# Side-chain substitutions in a minibinder against spore protease YyaC

The target is spore protease YyaC from Paenibacillus.

Target sequence: MVLSDTIELRSFKQGDVCCQVLAVRRCGERIAAVKHKPQNPEGCAQSVRSVVNTDGLAGFFRAVAAEHPDPLAICMVCIGTDRSTGDAYGPLVGTYLTEYGWPSVIGTLKEPCDAVRLQSAGHSLPEGKLVIAIDACLGKPDSVGSYVVGAGPLRPAEAVGRPFVEIGDYSVAGVVNRMGIKPYWILQGTSLHLVMEMARQTAAVIRQAWTPEYTGKG

Starting binder sequence: QSPIDKFLQEEMIEKLRAMIASGDYSEKEVALLQSMLNALLDNPKDFDKALKKIMKKVEDFFQ

Computed backbone of the complex, before any changes:
């Protein structure tokens, strides 16, 4: 079932409540129940996720910029590797942001920062900065080329052996390919052209939302 | 409400309207979708409150 035909609310609240709003399927399928039955979760908005196209991604970053207008207070944590095309989305975004002069970027093609390193080293994130986490994911076929955005950290990985790191005050997951039986192979065989287009679009909408200038001179 | 809450609420409203308009759902499913949409529209500046109402409506639907 394609995401455009369903309600895509991820988890409402981590730790106290693990609740997914039902996916409504077309063609007469009933609405599926949530996995957890939480009691009146509070602060659920922070766990809401939305699947958006590039225009929605631009809207998301404009909303973040309205609340956090100073790029110097924001670290972009771009998670991935340069060892497969599917995992290169984050490092490509980080590379483009660095070229545009974003002042605090972790994770580039030259110096990739993957989820395992972040988990095992403890978060060596800059103190006192807002963290925006950017990573790749696999999703429904209709969502390939779209983005999962929200307040709060990245949510669980669909890839075997490659967990998401649950970091970020805000997060973006680029859907680089569909989920399937062998996620590791799917990531390795993902279209580089698609991933580069997605990364360029992501960096461009970030630049536009903050109108960033060269700020690396400090 | 924060600009992020407003953005996410507006995205959910748009998705619910598209689902209702699609013609792909039964009368009972459309009624649920409409009640979810109404919760958002009735609470335009309090996304958390709207979400709590939506969760209750979903739970009640599947009893």
């Amino acid at each position: 079932m394609v995401l455009s035909d369903t309600i895509e609310l991820r988890s409402f609240k981590q730790g106290d409540v693990c609740c997914q709003v039902l996916a409504v399927r077309r063609c007469g399928e009933r609405i599926a129940a949530v996995k957890h039955k939480p009691q009146n979760p509070e602060g659920c908005a922070q766990s809401v996720r939305s699947v958006v196209n590039t225009d929605g991604l631009a809207g998301f970053f404009r909303a973040v910029a309205a609340e956090h207008p100073d790029p110097l207070a924001i670290c972009m944590v771009c998670i991935g590797t340069d060892r497969s095309t599917g995992d290169a989305y984050g490092p490509l975004v980080g590379t483009y942001l660095t070229e545009y002069g974003w002042p605090s970027v972790i994770g580039t093609l030259k110096e990739p920062c993957d989820a395992v390193r972040l988990q095992s080293a403890g978060h060596s994130l800059p103190e006192g900065k807002l963290v925006i986490a950017i990573d790749a994911c696999l999703g429904k076929p209709d969502s390939v080329g779209s983005y999962v955005v929200g307040a709060g950290p990245l949510r669980p990985a669909e890839a075997v052996g490659r967990p998401f790191v649950e970091i970020g005050d805000y997060s973006v997951a680029g859907v680089v390919n569909r989920m399937g039986i062998k996620p590791y192979w799917i990531l390795q065989g993902t279209s580089l052209h698609l991933v580069m287009e997605m990364a360029r679009q992501t960096a461009a909408v970030i630049r536009q939302a903050w109108t960033p200038e060269y700020t690396g001179k400090g | 409400q924060s600009p992020i809450d407003k953005f996410l609420q507006e995205e959910m409203i748009e998705k619910l309207r598209a689902m209702i308009a699609s013609g792909d759902y039964s009368e009972k499913e459309v009624a649920l979708l409409q009640s979810m949409l109404n919760a958002l529209l009735d609470n335009p500046k309090d996304f958390d409150k709207a979400l709590k109402k939506i969760m209750k409506k979903v739970e009640d639907f599947f009893q």

Every structure and every change in binding described here is a computational prediction, not a measurement.

## 1. L8F and M19Y

The first mutant changes L to F at position 8 and M to Y at position 19, both in binder helix 1. In the starting design, our initial reference, L8 touches target V48, and M19 touches target T6 and I7.

With these substitutions, the binder is predicted to bind far more strongly. The pose shifts, and F8 reaches target strand residues V48, R49, S50, V149, G150 and A151, along with helical F60. Binder F7 gains target V149, and binder E11 hydrogen-bonds to target S50, while Y19 has no lasting partner. The broad phenyl ring probably fills this largely nonpolar patch better than leucine, although the pair cannot be separated here. This mutant becomes the reference.

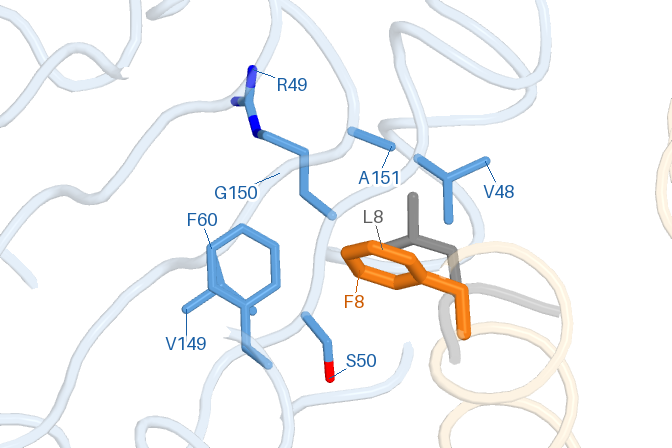
L8F beside target V48, F60 and V149 to A151, with the old side chain gray, the new one orange and target residues blue. In every panel, a dashed line is a polar contact in that particular model; the text counts only contacts that most of the models share.

## 2. K15V and Y25M

Next we change K to V at position 15, in helix 1, and Y to M at loop position 25. K15 hydrogen-bonds to target S50 and the backbone of target V51; Y25 has no consistent contact.

The modelled interface is much less stable. The binder moves, V15 meets target I7, and M25 stays unengaged. Valine's side chain cannot donate hydrogen bonds, a likely cause, though the loop substitution may contribute.

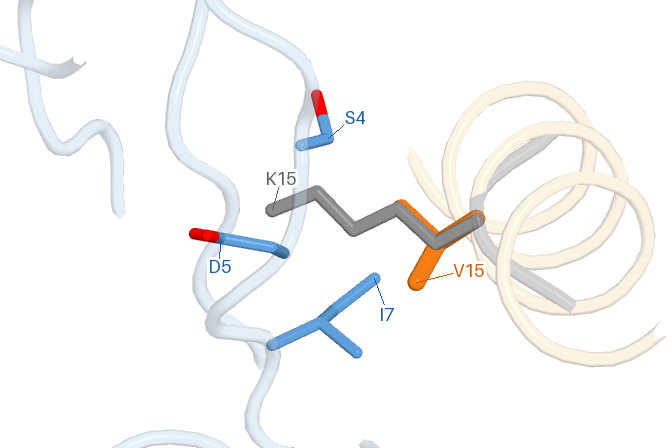
K15V near target S4, D5 and I7, with the old binder overlaid on the new pose.

## 3. F7L and F8W

This mutant changes F to L at position 7 and F to W at position 8. F7 lies against target G59, F60 and V149, beside the patch that F8 covers.

It is predicted to bind far more weakly than the reference. No reliable placement emerges, so new contacts cannot be read. Tryptophan may be too bulky, leucine may cover too little surface, or both.

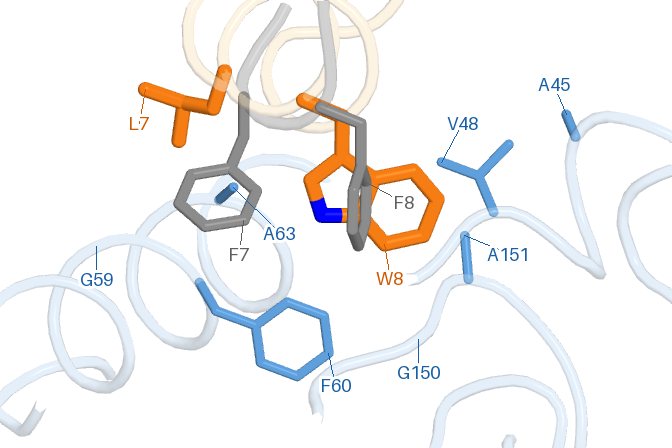
F7L and F8W overlaid on the earlier pose, near target V48, G59 and F60.

## 4. Y19K

Here we change Y to K at position 19, where tyrosine has no persistent target contact.

Binding is expected to decrease relative to the reference. In a shifted pose, K19 only grazes target L22. Positive charge may be unwelcome here, but the contacts offer no clear explanation.

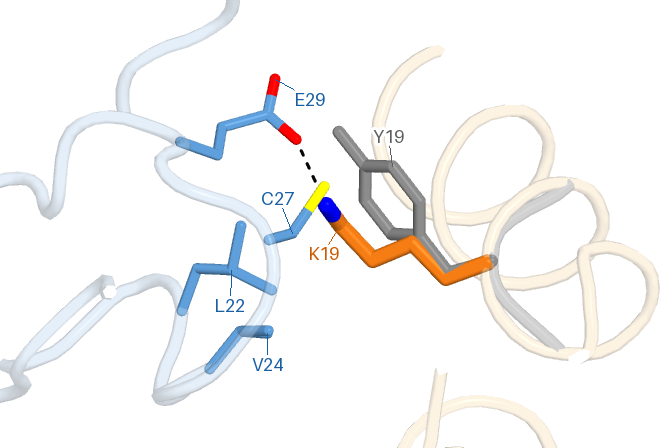
Y19K near target L22, V24, C27 and E29, with the old binder overlaid on the new pose.

## 5. L51A

In binder helix 3, we change L to A at position 51. The leucine lightly brushes target V48.

This substitution appears to impair predicted binding. The pose shifts and A51 keeps no regular contact with the target. Leucine's bulk may support the edge of the interface or the packing of the binder's own helices.

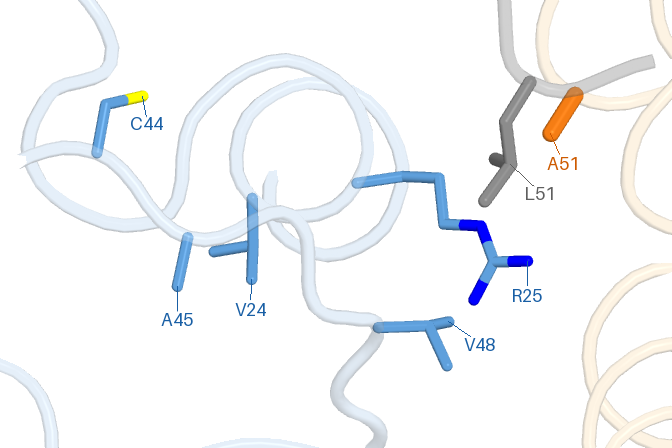
L51A beside target C44, A45 and V48.

## 6. M12V and F47Y

We now change M to V at position 12, in helix 1, and F to Y at position 47, in helix 3. M12 has no settled target partner, whereas F47 rests on target V48.

Modelled binding suffers. The pose shifts, yet Y47 still meets target V48 and V12 remains unengaged, so the contacts do not explain the loss. Valine's low helix propensity and the cost of burying a tyrosine hydroxyl are both candidates.

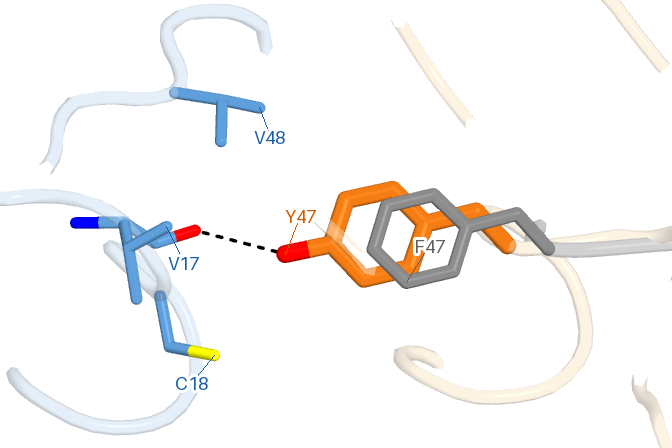
F47Y beside target V17, C18 and V48.

## 7. F8A

Changing F to A at position 8 removes the ring that spans target V48 to S50, F60 and V149 to A151.

Edited this way, the binder is expected to bind far less strongly. A8 only skims target V48 and S50. As the pose shifts, binder S2 hydrogen-bonds to target E67, binder I4 meets target F60, and binder E11 trades its bond to target S50 for contact with target V52. This single substitution isolates the importance of F8, whose ring probably anchors helix 1.

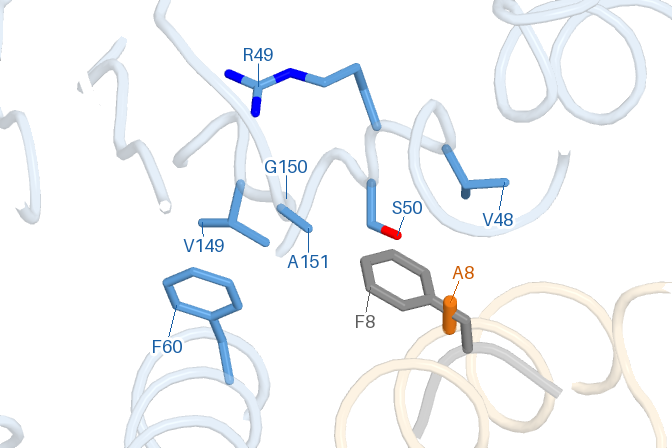
F8A beside target V48, S50, F60 and V149 to A151.

## 8. F8L and F62M

This mutant changes F to L at position 8 and F to M at position 62. F8 fills its patch around target V48 and F60, while F62, late in helix 3, has no stable contact.

The predicted interface is less stable. L8 makes only glancing contact with target A45, V48, G150 and A151, and binder F7 loses target V149. In the altered pose, M62 meets target V17, binder I4 meets target F60, and binder E29 and L32 reach target F12. Leucine seems only a partial replacement for the ring, though M62 may also affect the result.

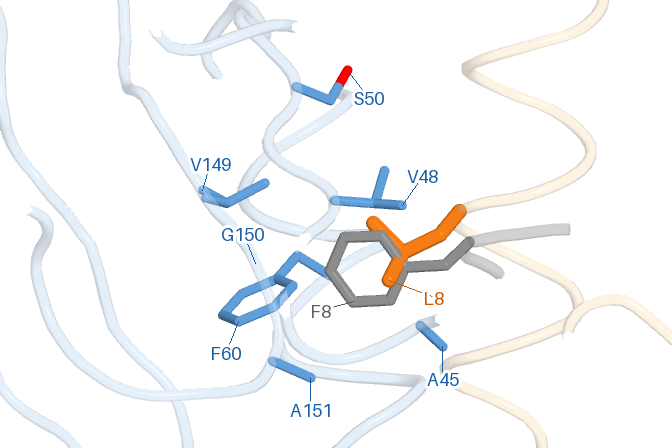
F8L beside target A45, V48, F60, G150 and A151.

## 9. Y19R

We change Y to R at position 19, again replacing a tyrosine without a regular target partner.

This binder is computed to bind far more weakly than the reference, and its position on the target is uncertain. Together with the lysine mutant, this suggests that a long, positively charged side chain suits position 19 poorly.

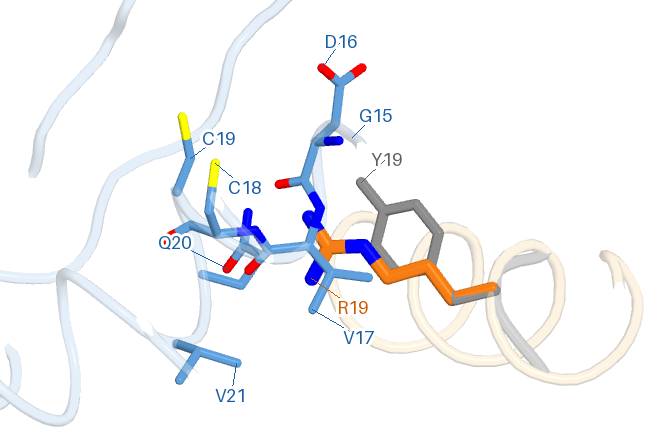
Y19R overlaid on the earlier pose, near target G15 to V21.

## 10. I4F

Early in helix 1, we change I to F at position 4. The isoleucine nestles against target A63, V64 and Y170.

Binding is expected to fall sharply relative to the reference. The prediction yields no dependable pose. The space between the target's helix and Y170 probably accepts a compact hydrophobic group but not a rigid ring.

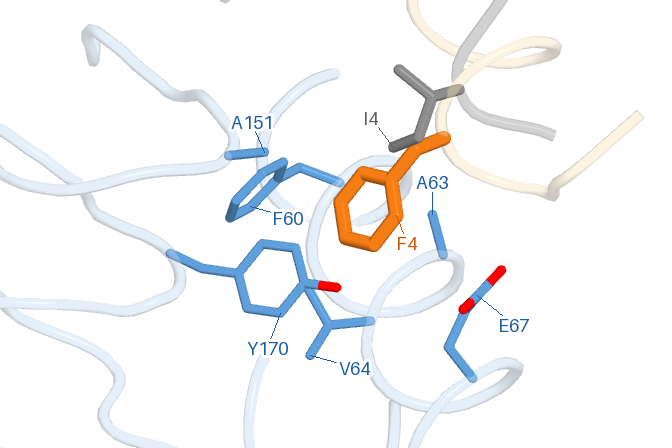
I4F beside target F60, A63, V64 and Y170.

## 11. K15R

Changing K to R at position 15 preserves the charge of a residue that hydrogen-bonds to target S50 and the V51 backbone.

The substitution appears to weaken modelled binding. R15 keeps both bonds, but the pose shifts: binder E11 loses its bond to target S50, while binder D48 gains one to the backbone of target A45. The larger guanidinium group may disturb the neighbouring polar contacts even while satisfying its own.

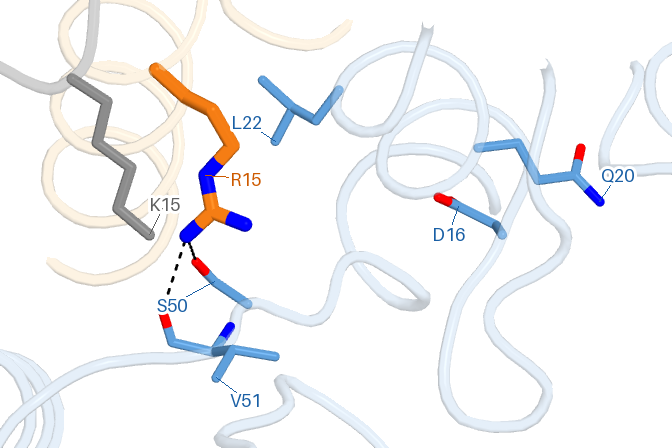
K15R beside target S50 and V51.

## 12. D24V and L51V

Here we change D to V at loop position 24 and L to V at position 51. D24 has no sustained contact, and L51 just reaches target V48.

For this pair, predicted binding suffers. The binder repositions, with V51 against target C44, binder F62 against target F12, and V24 unengaged. As with alanine, shortening position 51 may weaken packing, although a hydrophobic residue in the loop could also be costly.

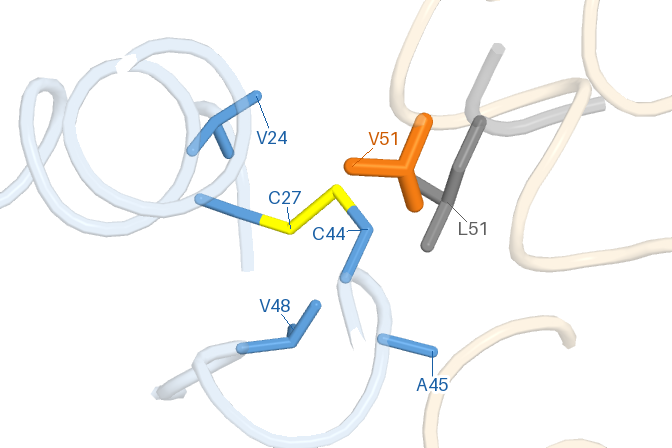
L51V beside target C44, A45 and V48.

## 13. D48K

In helix 3, changing D to K at position 48 reverses the charge of a residue with no steady partner in the reference.

With this substitution, the binder is predicted to bind more strongly. K48 makes no lasting contact either, but the pose shifts and binder V58 meets target L22. Direct contacts at position 48 do not explain the gain; a more favorable charge near target E42 is one possibility. This mutant becomes the reference, carrying F8, Y19 and K48.

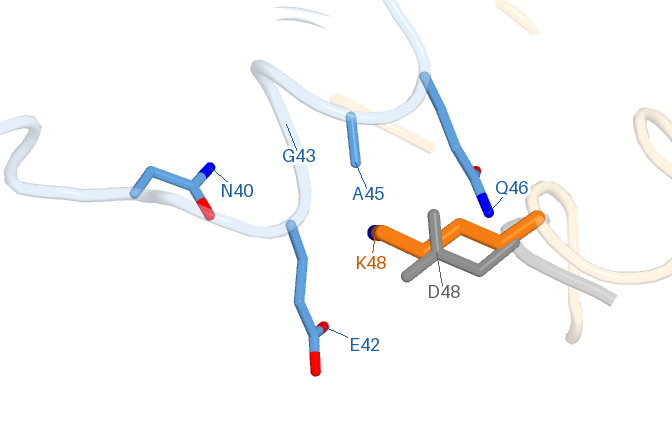
D48K near target E42, A45 and Q46.

## 14. P3I and L33V

We change P to I at position 3, in helix 1, and L to V at position 33, in helix 2. In the new reference, P3 sits against target A63 and A66, and L33 against target F12.

The computed interface is much less stable. I3 keeps target A63 and forms a backbone hydrogen bond to target E67, but loses A66, while V33 disengages. The shifted binder also loses the bond from its K15 to target S50 and the contact from its V58 to target L22. Proline may shape the start of the helix, and valine may be too short; either could matter.

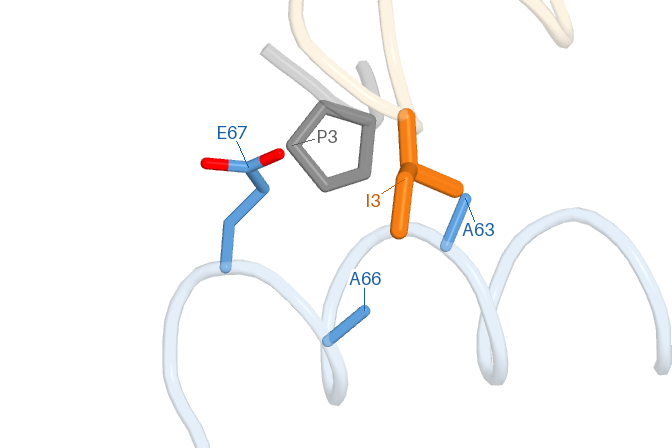
P3I beside target A63, A66 and E67.

## 15. Y19A and F62I

This mutant changes Y to A at position 19 and F to I at position 62. In the current pose, Y19 touches target E8, and F62 has no consistent partner.

It is predicted to bind more strongly than the reference. A19 has no regular contact, while I62 meets target K13 and binder L32 meets target L9. The shift costs binder K15 its bond to target S50 and binder V58 its contact with target L22. Isoleucine may fit along the hydrocarbon stem of the target lysine, and alanine may give the binder room to settle, but neither effect is isolated. Both substitutions pass into the reference.

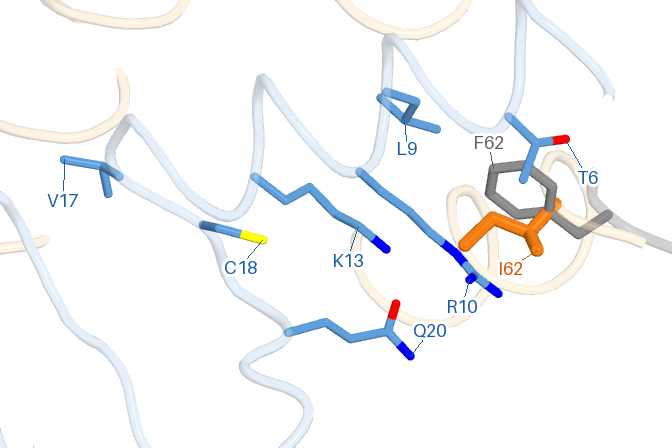
F62I beside target L9, R10 and K13.

## 16. F8D and L51F

We change F to D at position 8 and L to F at position 51. F8 still covers the patch around target V48, F60 and V149, while L51 now grazes target Q46.

Binding is expected to drop steeply relative to the reference, and no trustworthy pose is found. Burying a carboxylate in a largely nonpolar site is a likely penalty, consistent with the other losses on replacing F8. The contribution of F51 is unknown.

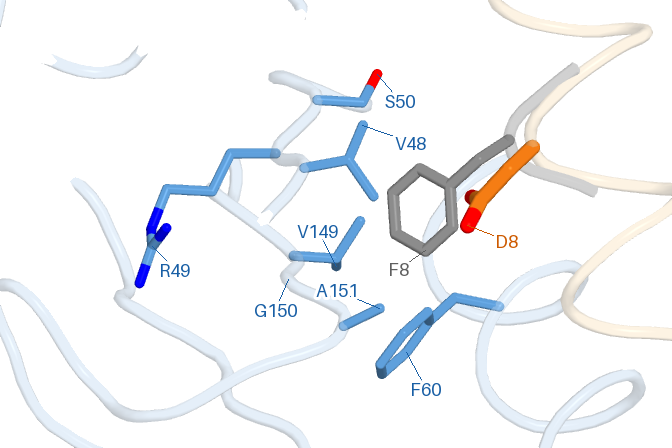
F8D overlaid on the earlier pose, beside target V48, F60 and V149 to A151.

## 17. S2T and K15M

Here we change S to T at loop position 2 and K to M at position 15. S2 lightly touches target E67, and K15 hydrogen-bonds to the backbone of target V51.

The pair appears to impair predicted binding severely. In the shifted pose, T2 rests against target E67, M15 has no stable partner, and binder L32 loses target L9. Methionine approaches lysine's length but lacks its amino group, so the missing hydrogen bond is a plausible cause, as with valine, although T2 cannot be excluded.

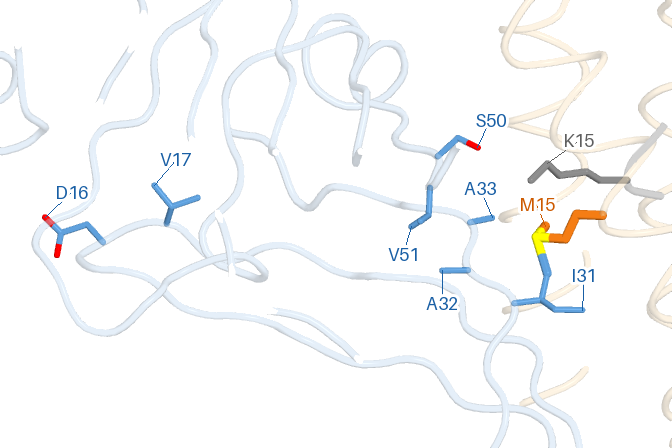
K15M near target D16, S50 and V51.

## What the target wants from a binder

The best design is mutant 15, predicted to bind far more strongly than the start, with a confidently modelled interface. It carries L to F at position 8, M to A at position 19, D to K at position 48 and F to I at position 62.

Final binder sequence: QSPIDKFFQEEMIEKLRAAIASGDYSEKEVALLQSMLNALLDNPKDFKKALKKIMKKVEDFIQ

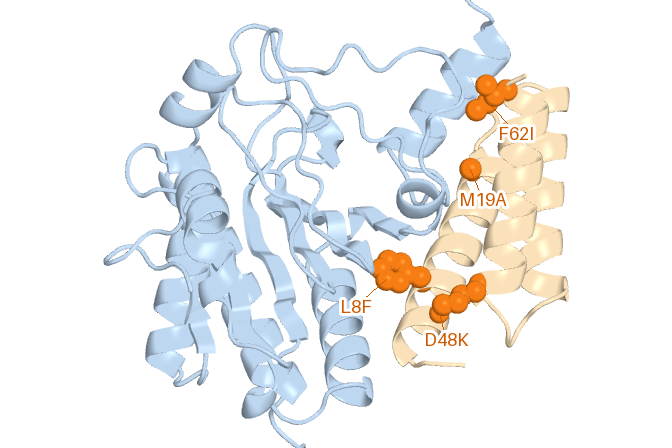
The whole final complex, with the target pale blue, the binder pale orange and side chains that differ from the start shown as orange spheres.

The predictions favor an interface carried by binder helix 1. At its centre is phenylalanine at position 8, covering target V48 to S50, F60 and V149 to A151, with binder F7 alongside. Compact nonpolar residues, binder P3 and I4, fit the target helix around A63. Binder E11 and K15 supply hydrogen bonds to target S50 and the V51 backbone, respectively.

Around this core, the predictions favor keeping binder F47 against target V48 and binder L32 against target L9, with leucine at position 51 and lysine at position 48. Alanine at 19 and isoleucine at 62 are favored as a pair.

They disfavor shrinking or charging position 8, a phenyl ring at position 4, positive charge at position 19, and a shorter side chain at position 51. Even the conservative exchange of lysine for arginine at position 15 lowers predicted binding, so size and geometry appear to matter along with chemical class.